# Editing a minibinder against trans-aconitate methyltransferase

The starting design is a helical minibinder of 63 residues that lays its first helix against trans-aconitate methyltransferase from Actinomycetes. All structures and outcomes here are computed predictions, not measurements.

Target: MRDDDHWARYNSHQGDRPVREQCARAMSLAGPGAGRTAADLGCGAGVETSALLGAGWRVVAVDGEPGTHARLSRAAGDRQAMLTVRTTRFQDLPELPPTDLIYAGYSLPFQARTSFDRLWTVLRASLRPGGRIAVDLFGDHDSWAGDPDMRFLTEVEARGLFDGLVIEHWHERDEPGMAFSGPKHWHVFEVIALQPLGGDLQTGGAEAVDQRVTDPGRGGEHAAG

Starting binder: MSERRKRLRREFDRLEKEYMRLNGIDPTDEEDFVEFLVENSEEFKEIADTEEFEEALKEFMGL

Structure prediction before any mutation:
Amino acid sequence: MRDDDHWARYNSHQGDRPVREQCARAMSLAGPGAGRTAADLGCGAGVETSALLGAGWRVVAVDGEPGTHARLSRAAGDRQAMLTVRTTRFQDLPELPPTDLIYAGYSLPFQARTSFDRLWTVLRASLRPGGRIAVDLFGDHDSWAGDPDMRFLTEVEARGLFDGLVIEHWHERDEPGMAFSGPKHWHVFEVIALQPLGGDLQTGGAEAVDQRVTDPGRGGEHAAG
Amino acid sequence: MSERRKRLRREFDRLEKEYMRLNGIDPTDEEDFVEFLVENSEEFKEIADTEEFEEALKEFMGL
Repeated sequence: MRDDDHWARYNSHQGDRPVREQCARAMSLAGPGAGRTAADLGCGAGVETSALLGAGWRVVAVDGEPGTHARLSRAAGDRQAMLTVRTTRFQDLPELPPTDLIYAGYSLPFQARTSFDRLWTVLRASLRPGGRIAVDLFGDHDSWAGDPDMRFLTEVEARGLFDGLVIEHWHERDEPGMAFSGPKHWHVFEVIALQPLGGDLQTGGAEAVDQRVTDPGRGGEHAAG
Repeated sequence: MSERRKRLRREFDRLEKEYMRLNGIDPTDEEDFVEFLVENSEEFKEIADTEEFEEALKEFMGL
């Protein structure tokens, strides 16, 4: 009898946290979903999936946990027609549909380097022109750096993931904090980036091939890649 | 540290990361995390409700 009350309280807490600020910011930048497609990678309890559905997005929700379909059905409620659930690990996710907003809240670092690198290629290939990617990445100052089952990036490596995109938000946490294991140093890159309208033939010459758009300026400007 | 304590530590570290992946990185619900350890590790389950369990948790959680 008492244990039943405990489990009821436990279950009621799993979806109660607020929408993460990174997701809310990405949604604000993108505007109403209007039937566009979002992906929620590592969707967990479905808090962000539910917020995206409520804002008019079609959502592809991905999580490897076996109970994911049931959790996301509860989160979707009467919006299930706009939801696709993929119960799979990142290492086993072969592709996404063309996507207008990719969100991954504190999920991508929890995979080995090779799995992360492959998945990033999938994400970049799926992102539509004008689409956004909003992710949380772990940096090499993090106390857990060195774990072979996780992916940690230098700032240079993290910035390199967004080559060809327009970074709209970059926030770095590099500070002490807490985990269940006690005090730890957190190093996190919170990034939102926009895929330019790359199908426009007019944009290819200046940015793609020239190390800088030459104004008739002084001598050889160096290319930066 | 005993061989058992080393295995418990490895299980704890693995399960903390798995829990955070599923539920978020904020460590606000310790009771839920402790239940997750017991549900997802035979070694923690075997020592649940013992002094060994309490001692391991105090060590691993910095209490």

Binder Y19, P27, E30, F33 and M61 gather around target F180, which sits in a loop. From helix 1, binder E16 hydrogen-bonds to that loop and M20 rests against target W144 and W186. Binder K17 and R21 form salt bridges with target D147 and D63, respectively.

Each mutant is built from, and compared with, the best design so far, called the incumbent. Edited residues always belong to the binder.

## M61->I

M61, in the binder's tail, lies against target F180. The edit probably leaves the binder holding the target more tightly, by prediction, and this mutant becomes the incumbent.

I61 only grazes F180 and binder E30 loses its packing there, but binder G62 gains a backbone hydrogen bond to F180 and L63 settles against it. The benefit may come from a rearranged tail.

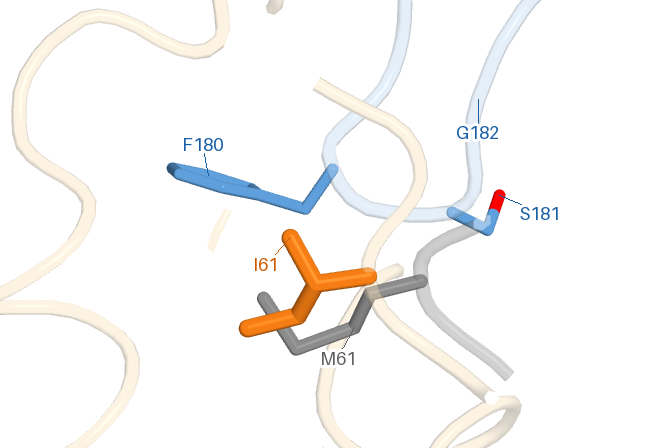
M61->I beside target F180, S181 and G182, with the old side chain gray, the new one orange and target residues blue. Throughout, dashed lines are the polar contacts of just the one model drawn; the description keeps to bonds found in a majority of the models.

## M20->E

M20 touches target W144, A179 and W186. Put simply, the edit is predicted to make the binder stick less tightly, so it is dropped.

E20 still reaches the tryptophans but loses A179. Burying a charge among aromatic rings is likely to be costly.

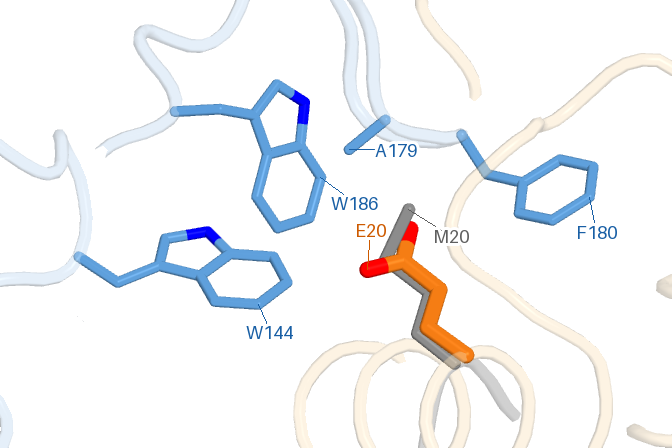
M20->E with target W144, A179, F180 and W186.

## M20->W/I61->L

M20 sits against target W144, A179 and W186, while I61 skims target F180. With these edits, the modelled complex seems far more loosely bound, and the incumbent stays.

W20 and L61 both press on F180, but binder E16 loses part of its hold on target S181, and binder P27 leaves target M178. Tryptophan may be too bulky, although its effect cannot be separated from the leucine's.

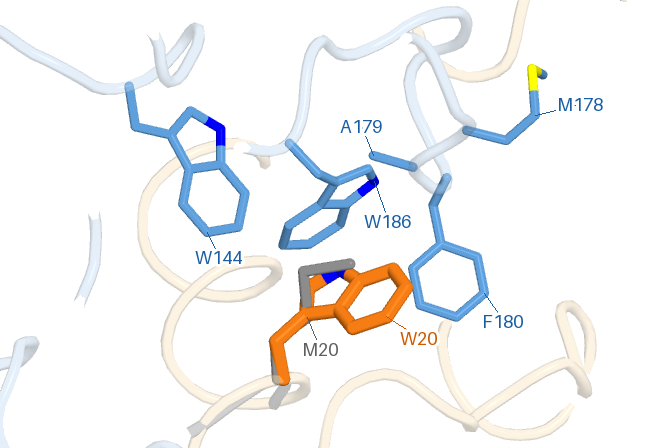
M20->W with target W144, M178, A179, F180 and W186.

## E16->L/L22->R

In helix 1, E16 hydrogen-bonds to the backbone of target F180 and S181 and to the S181 side chain, and L22 touches target W7. Swapping in this pair is expected to give a much weaker binder, so neither edit is kept.

The pose shifts, and binder P27 loses target M178 and A179. R22 merely brushes target G44, while L16 meets F180 without the hydrogen bonds, whose loss is a plausible cause.

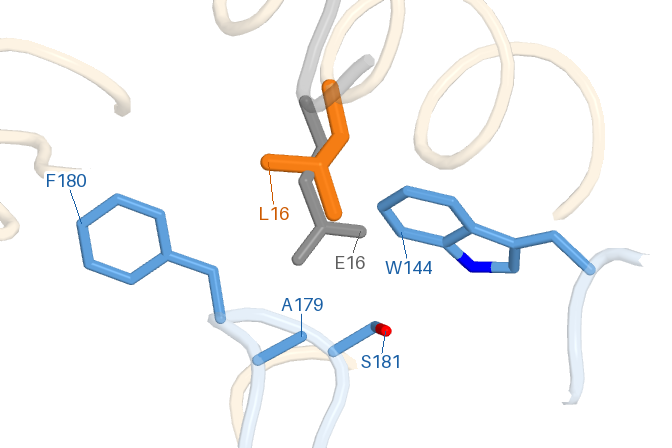
E16->L with target W144, A179, F180 and S181.

## M20->F/E39->V

M20 contacts target W144, A179 and W186, and E39, in helix 2, hydrogen-bonds to target H6. The prediction for this pair is affinity-enhancing, and the mutant becomes the incumbent.

F20 nestles among target Y106, F110, F138, W144 and W186, and V39 lies against target H6 and W7. Both put nonpolar side chains on aromatic surfaces, so either could supply the gain.

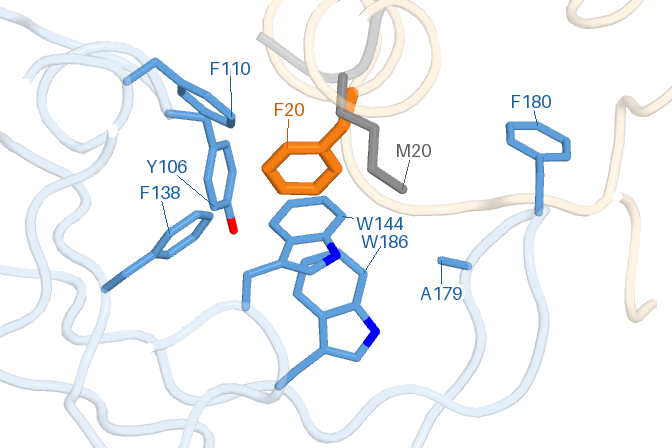
M20->F with target Y106, F110, F138, W144 and W186.

## F20->M/L22->F/D26->S

F20 occupies that aromatic pocket. L22 lightly touches target Q14, R17, R20 and G44, and loop residue D26 grazes target F180. The modelled mutant probably binds less tightly, and it is set aside.

M20 reaches the same pocket residues, F22 spreads over a patch including target N11, E65 and R71, and S26 meets target W186. However, binder E16, Y19 and I25 lose packing against target S181, F180 and Y106, respectively, which may outweigh the additions.

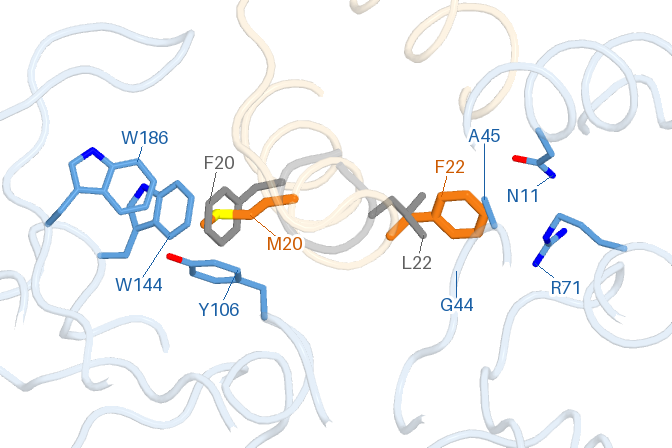
F20->M and L22->F with target N11, G44, A45, R71, Y106, W144 and W186.

## F33->I/F60->S

F33, in helix 2, rests on target F180, and F60, in helix 4, skims target F180 and S181. Put simply, the mutant is predicted to stick far less tightly, and the incumbent stands.

The binder can no longer be placed reliably. Removing both rings may undermine its own core as well as its hold on F180.

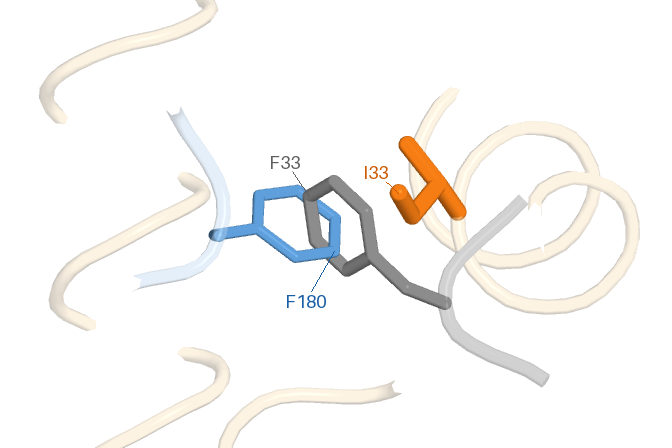
F33->I with target F180.

## D29->N

Loop residue D29 makes only glancing contact with target F180. With the edit, the computed complex seems about as tightly bound, so the incumbent is unchanged.

N29 remains peripheral, which suggests that the charge matters little. Binder E16 loses its packing against target S181 at no evident cost.

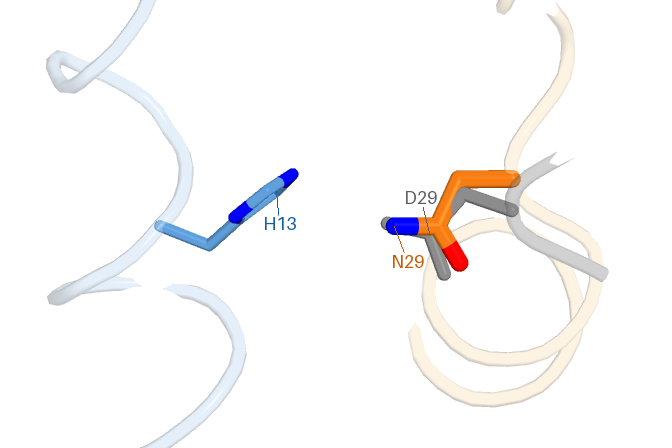
D29->N with target H13.

## D32->M

D32, in helix 2, just reaches target Y10. Swapping in methionine is expected to leave an about equally good binder, and the edit is not kept.

M32 lies against target Y10 and H13, and binder R21 and E35 gain contacts, while binder I25 loses target Y106. The gains and the loss may cancel.

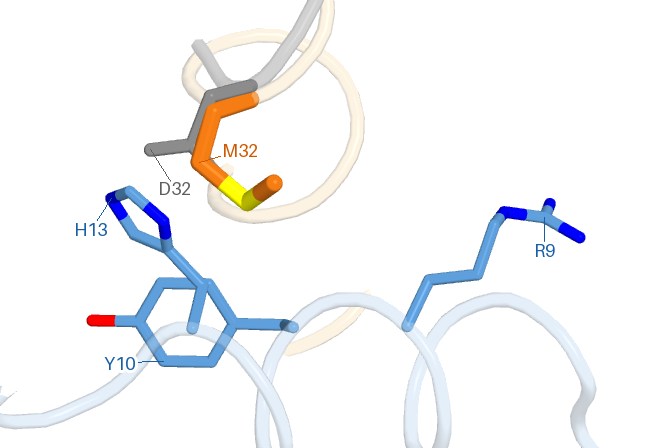
D32->M with target R9, Y10 and H13.

## E35->D

E35, in helix 2, brushes target Y10. The edit is computed to be roughly affinity-neutral, and the incumbent remains.

D35 hydrogen-bonds to target H6 and forms a salt bridge with target R9. Binder E31 and D49 also gain polar contacts there, while binder V39 leaves H6. Such bonds may do little more than replace bonds to water.

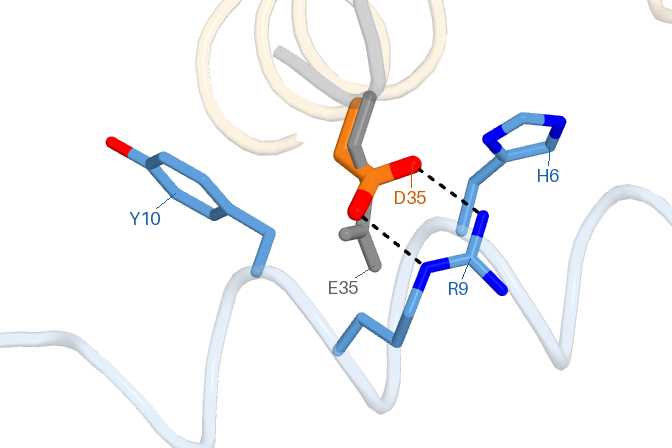
E35->D with target H6, R9 and Y10.

## K45->N

K45, in helix 3, has marginal contact with target D3. The modelled mutant probably binds about as tightly, and it is not adopted.

N45 touches target R2 instead. Trading contacts at the end of the target chain appears to matter little.

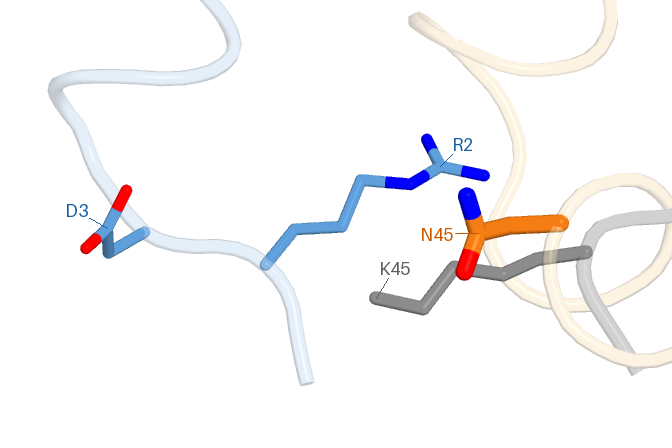
K45->N with target R2 and D3.

## E30->I/F36->K/V38->E

Along helix 2, E30 grazes target F180, F36 leans on target Y10, and V38 has no consistent target partner. In short, the edits are predicted to make the binder stick less tightly, and they are discarded.

I30 now rests on F180, K36 keeps Y10, and E38 stays unengaged. Binder L63 loses F180, and binder E16 loses packing against target S181. Lysine may be a poor substitute for the ring at 36, but that edit is not isolated.

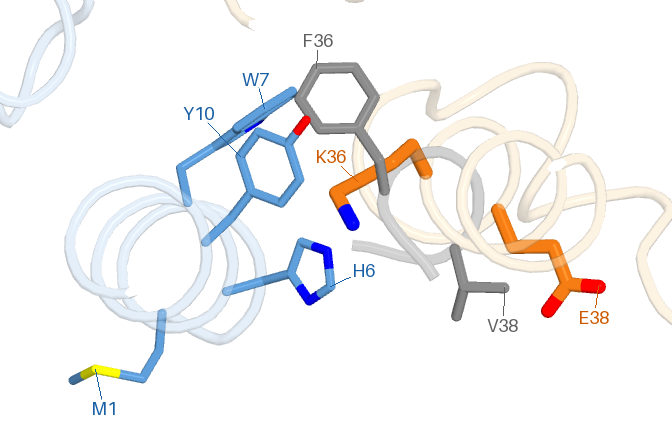
F36->K and V38->E with target M1, H6, W7 and Y10.

## E16->L/N23->W/F36->N

E16 bonds to target F180 and S181, N23 in helix 1 skims target Y10, R17 and R20, and F36 contacts Y10. With these edits, the predicted complex seems far looser, so the incumbent stays.

No dependable binding arrangement emerges. Losing both the glutamate's hydrogen bonds and the ring at 36 is a likely explanation.

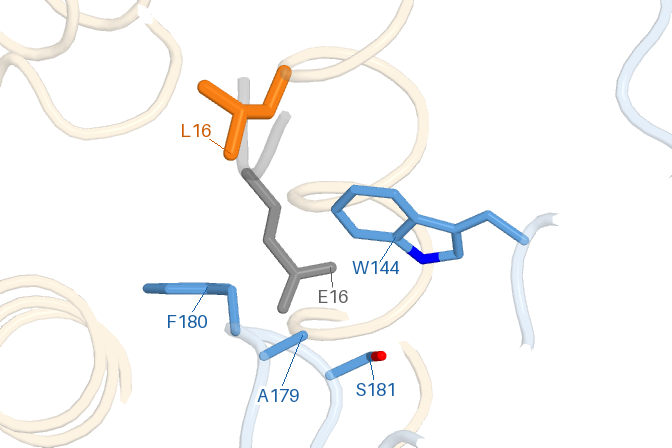
E16->L with target W144, A179, F180 and S181.

## E16->K/E30->K/F60->I

E16 hydrogen-bonds to the target's F180 loop, which E30 and F60 touch only lightly. Swapping in these residues is expected to leave a much weaker binder, and none is kept.

The binder's position becomes uncertain. Lysine cannot accept hydrogen bonds as glutamate does, though the other edits may also contribute.

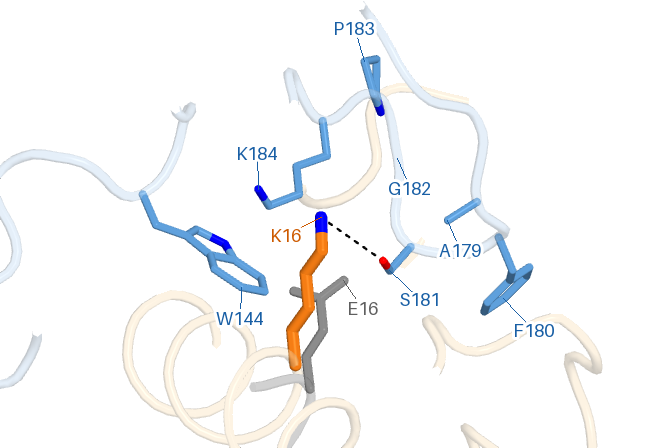
E16->K with target W144 and A179 through K184.

## F33->N/F36->N

F33 lies against target F180, and F36 against target Y10. The computed verdict is strongly affinity-reducing, and the incumbent holds.

The binder finds no clear placement. Small polar side chains probably strip helix 2 of a nonpolar face needed for folding or docking.

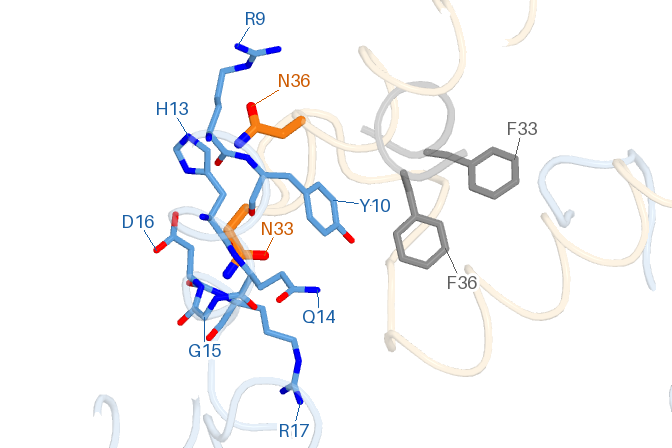
F33->N/F36->N laid onto the earlier design's pose, with target R9, Y10 and H13 through R17.

## E16->Y/K17->Y

E16 bonds to target F180 and S181. K17 lies along target F110, W144 and M150 and pairs with target D147. The modelled mutant probably binds far less tightly, and it is rejected.

Its pose is too uncertain to read contacts from. Tyrosines remove both charges and add bulk, which plausibly unseats helix 1.

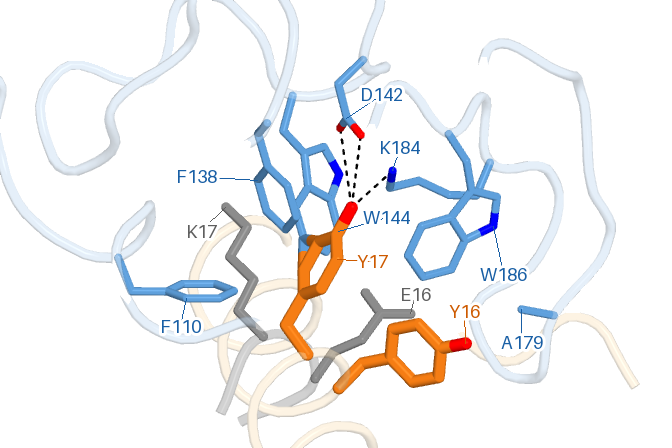
E16->Y/K17->Y with target F110, F138, D142, W144, A179, K184 and W186.

## T28->L/D29->N/G62->R

Loop residue T28 has no lasting target contact, D29 grazes target F180, and G62 bonds to F180 backbone to backbone. Put simply, the edits are predicted to make the binder stick more tightly, and this mutant becomes the incumbent.

L28 covers target M178, A179 and F180. R62 keeps the backbone bond and lies against target S181, where binder E16 loses packing, and binder R21 gains target S107. N29 stays peripheral and makes little difference alone, so L28, R62 or both likely account for the gain.

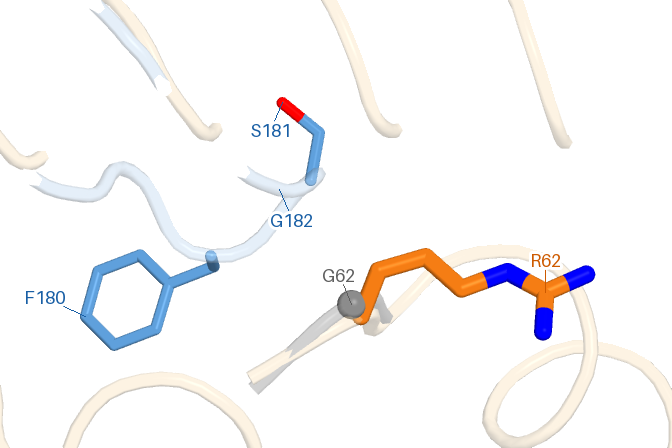
G62->R with target F180, S181 and G182.

## A48->S

A48 sits in a loop with no regular target contact. With serine, the modelled complex seems about as tightly bound, and the incumbent stays.

S48 is also unengaged, which likely explains the lack of effect.

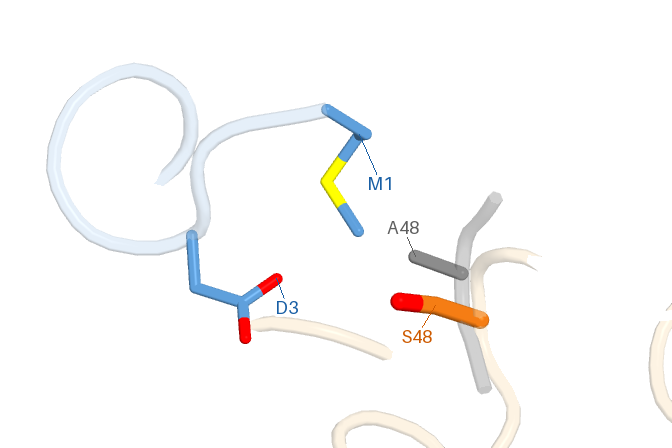
A48->S with target M1 and D3.

## The final design

The best design carries M20->F/T28->L/D29->N/E39->V/M61->I/G62->R. It is predicted to bind far better than the start, with a confidently modelled interface.

Final binder: MSERRKRLRREFDRLEKEYFRLNGIDPLNEEDFVEFLVVNSEEFKEIADTEEFEEALKEFIRL

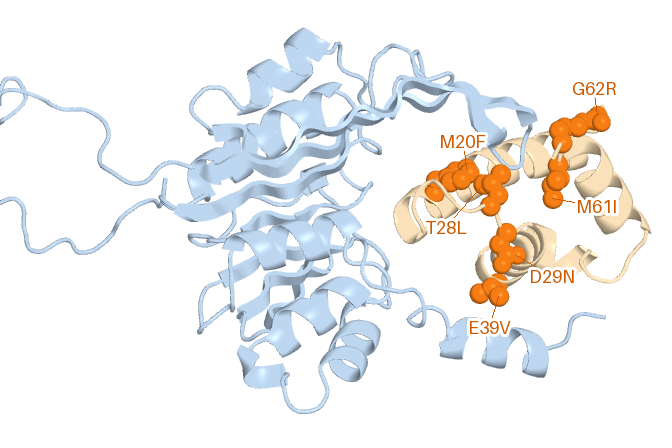
The final complex, with the target pale blue, the binder pale orange and side chains that differ from the start as orange spheres.

## What this target wants

The predictions favor a binder that encloses the target's F180 loop. Binder Y19, L28, F33 and L63 supply nonpolar surface, while E16 and the backbone at 62 supply hydrogen bonds. Isoleucine is preferred to methionine at 61.

On helix 1, they favor a nonpolar residue at 20 against target W144 and W186, with phenylalanine in the best design, and that design retains the salt bridges of binder K17 and R21. On helix 2, nonpolar F36 and V39 cover the patch around target W7 and Y10.

The predictions argue against glutamate at binder position 20. They also disfavor tryptophan there, replacing E16, and removing the rings at 33, 36 and 60, although that evidence comes from combined edits. Single edits at binder positions 29, 32, 35, 45 and 48 change little, even when they add contacts.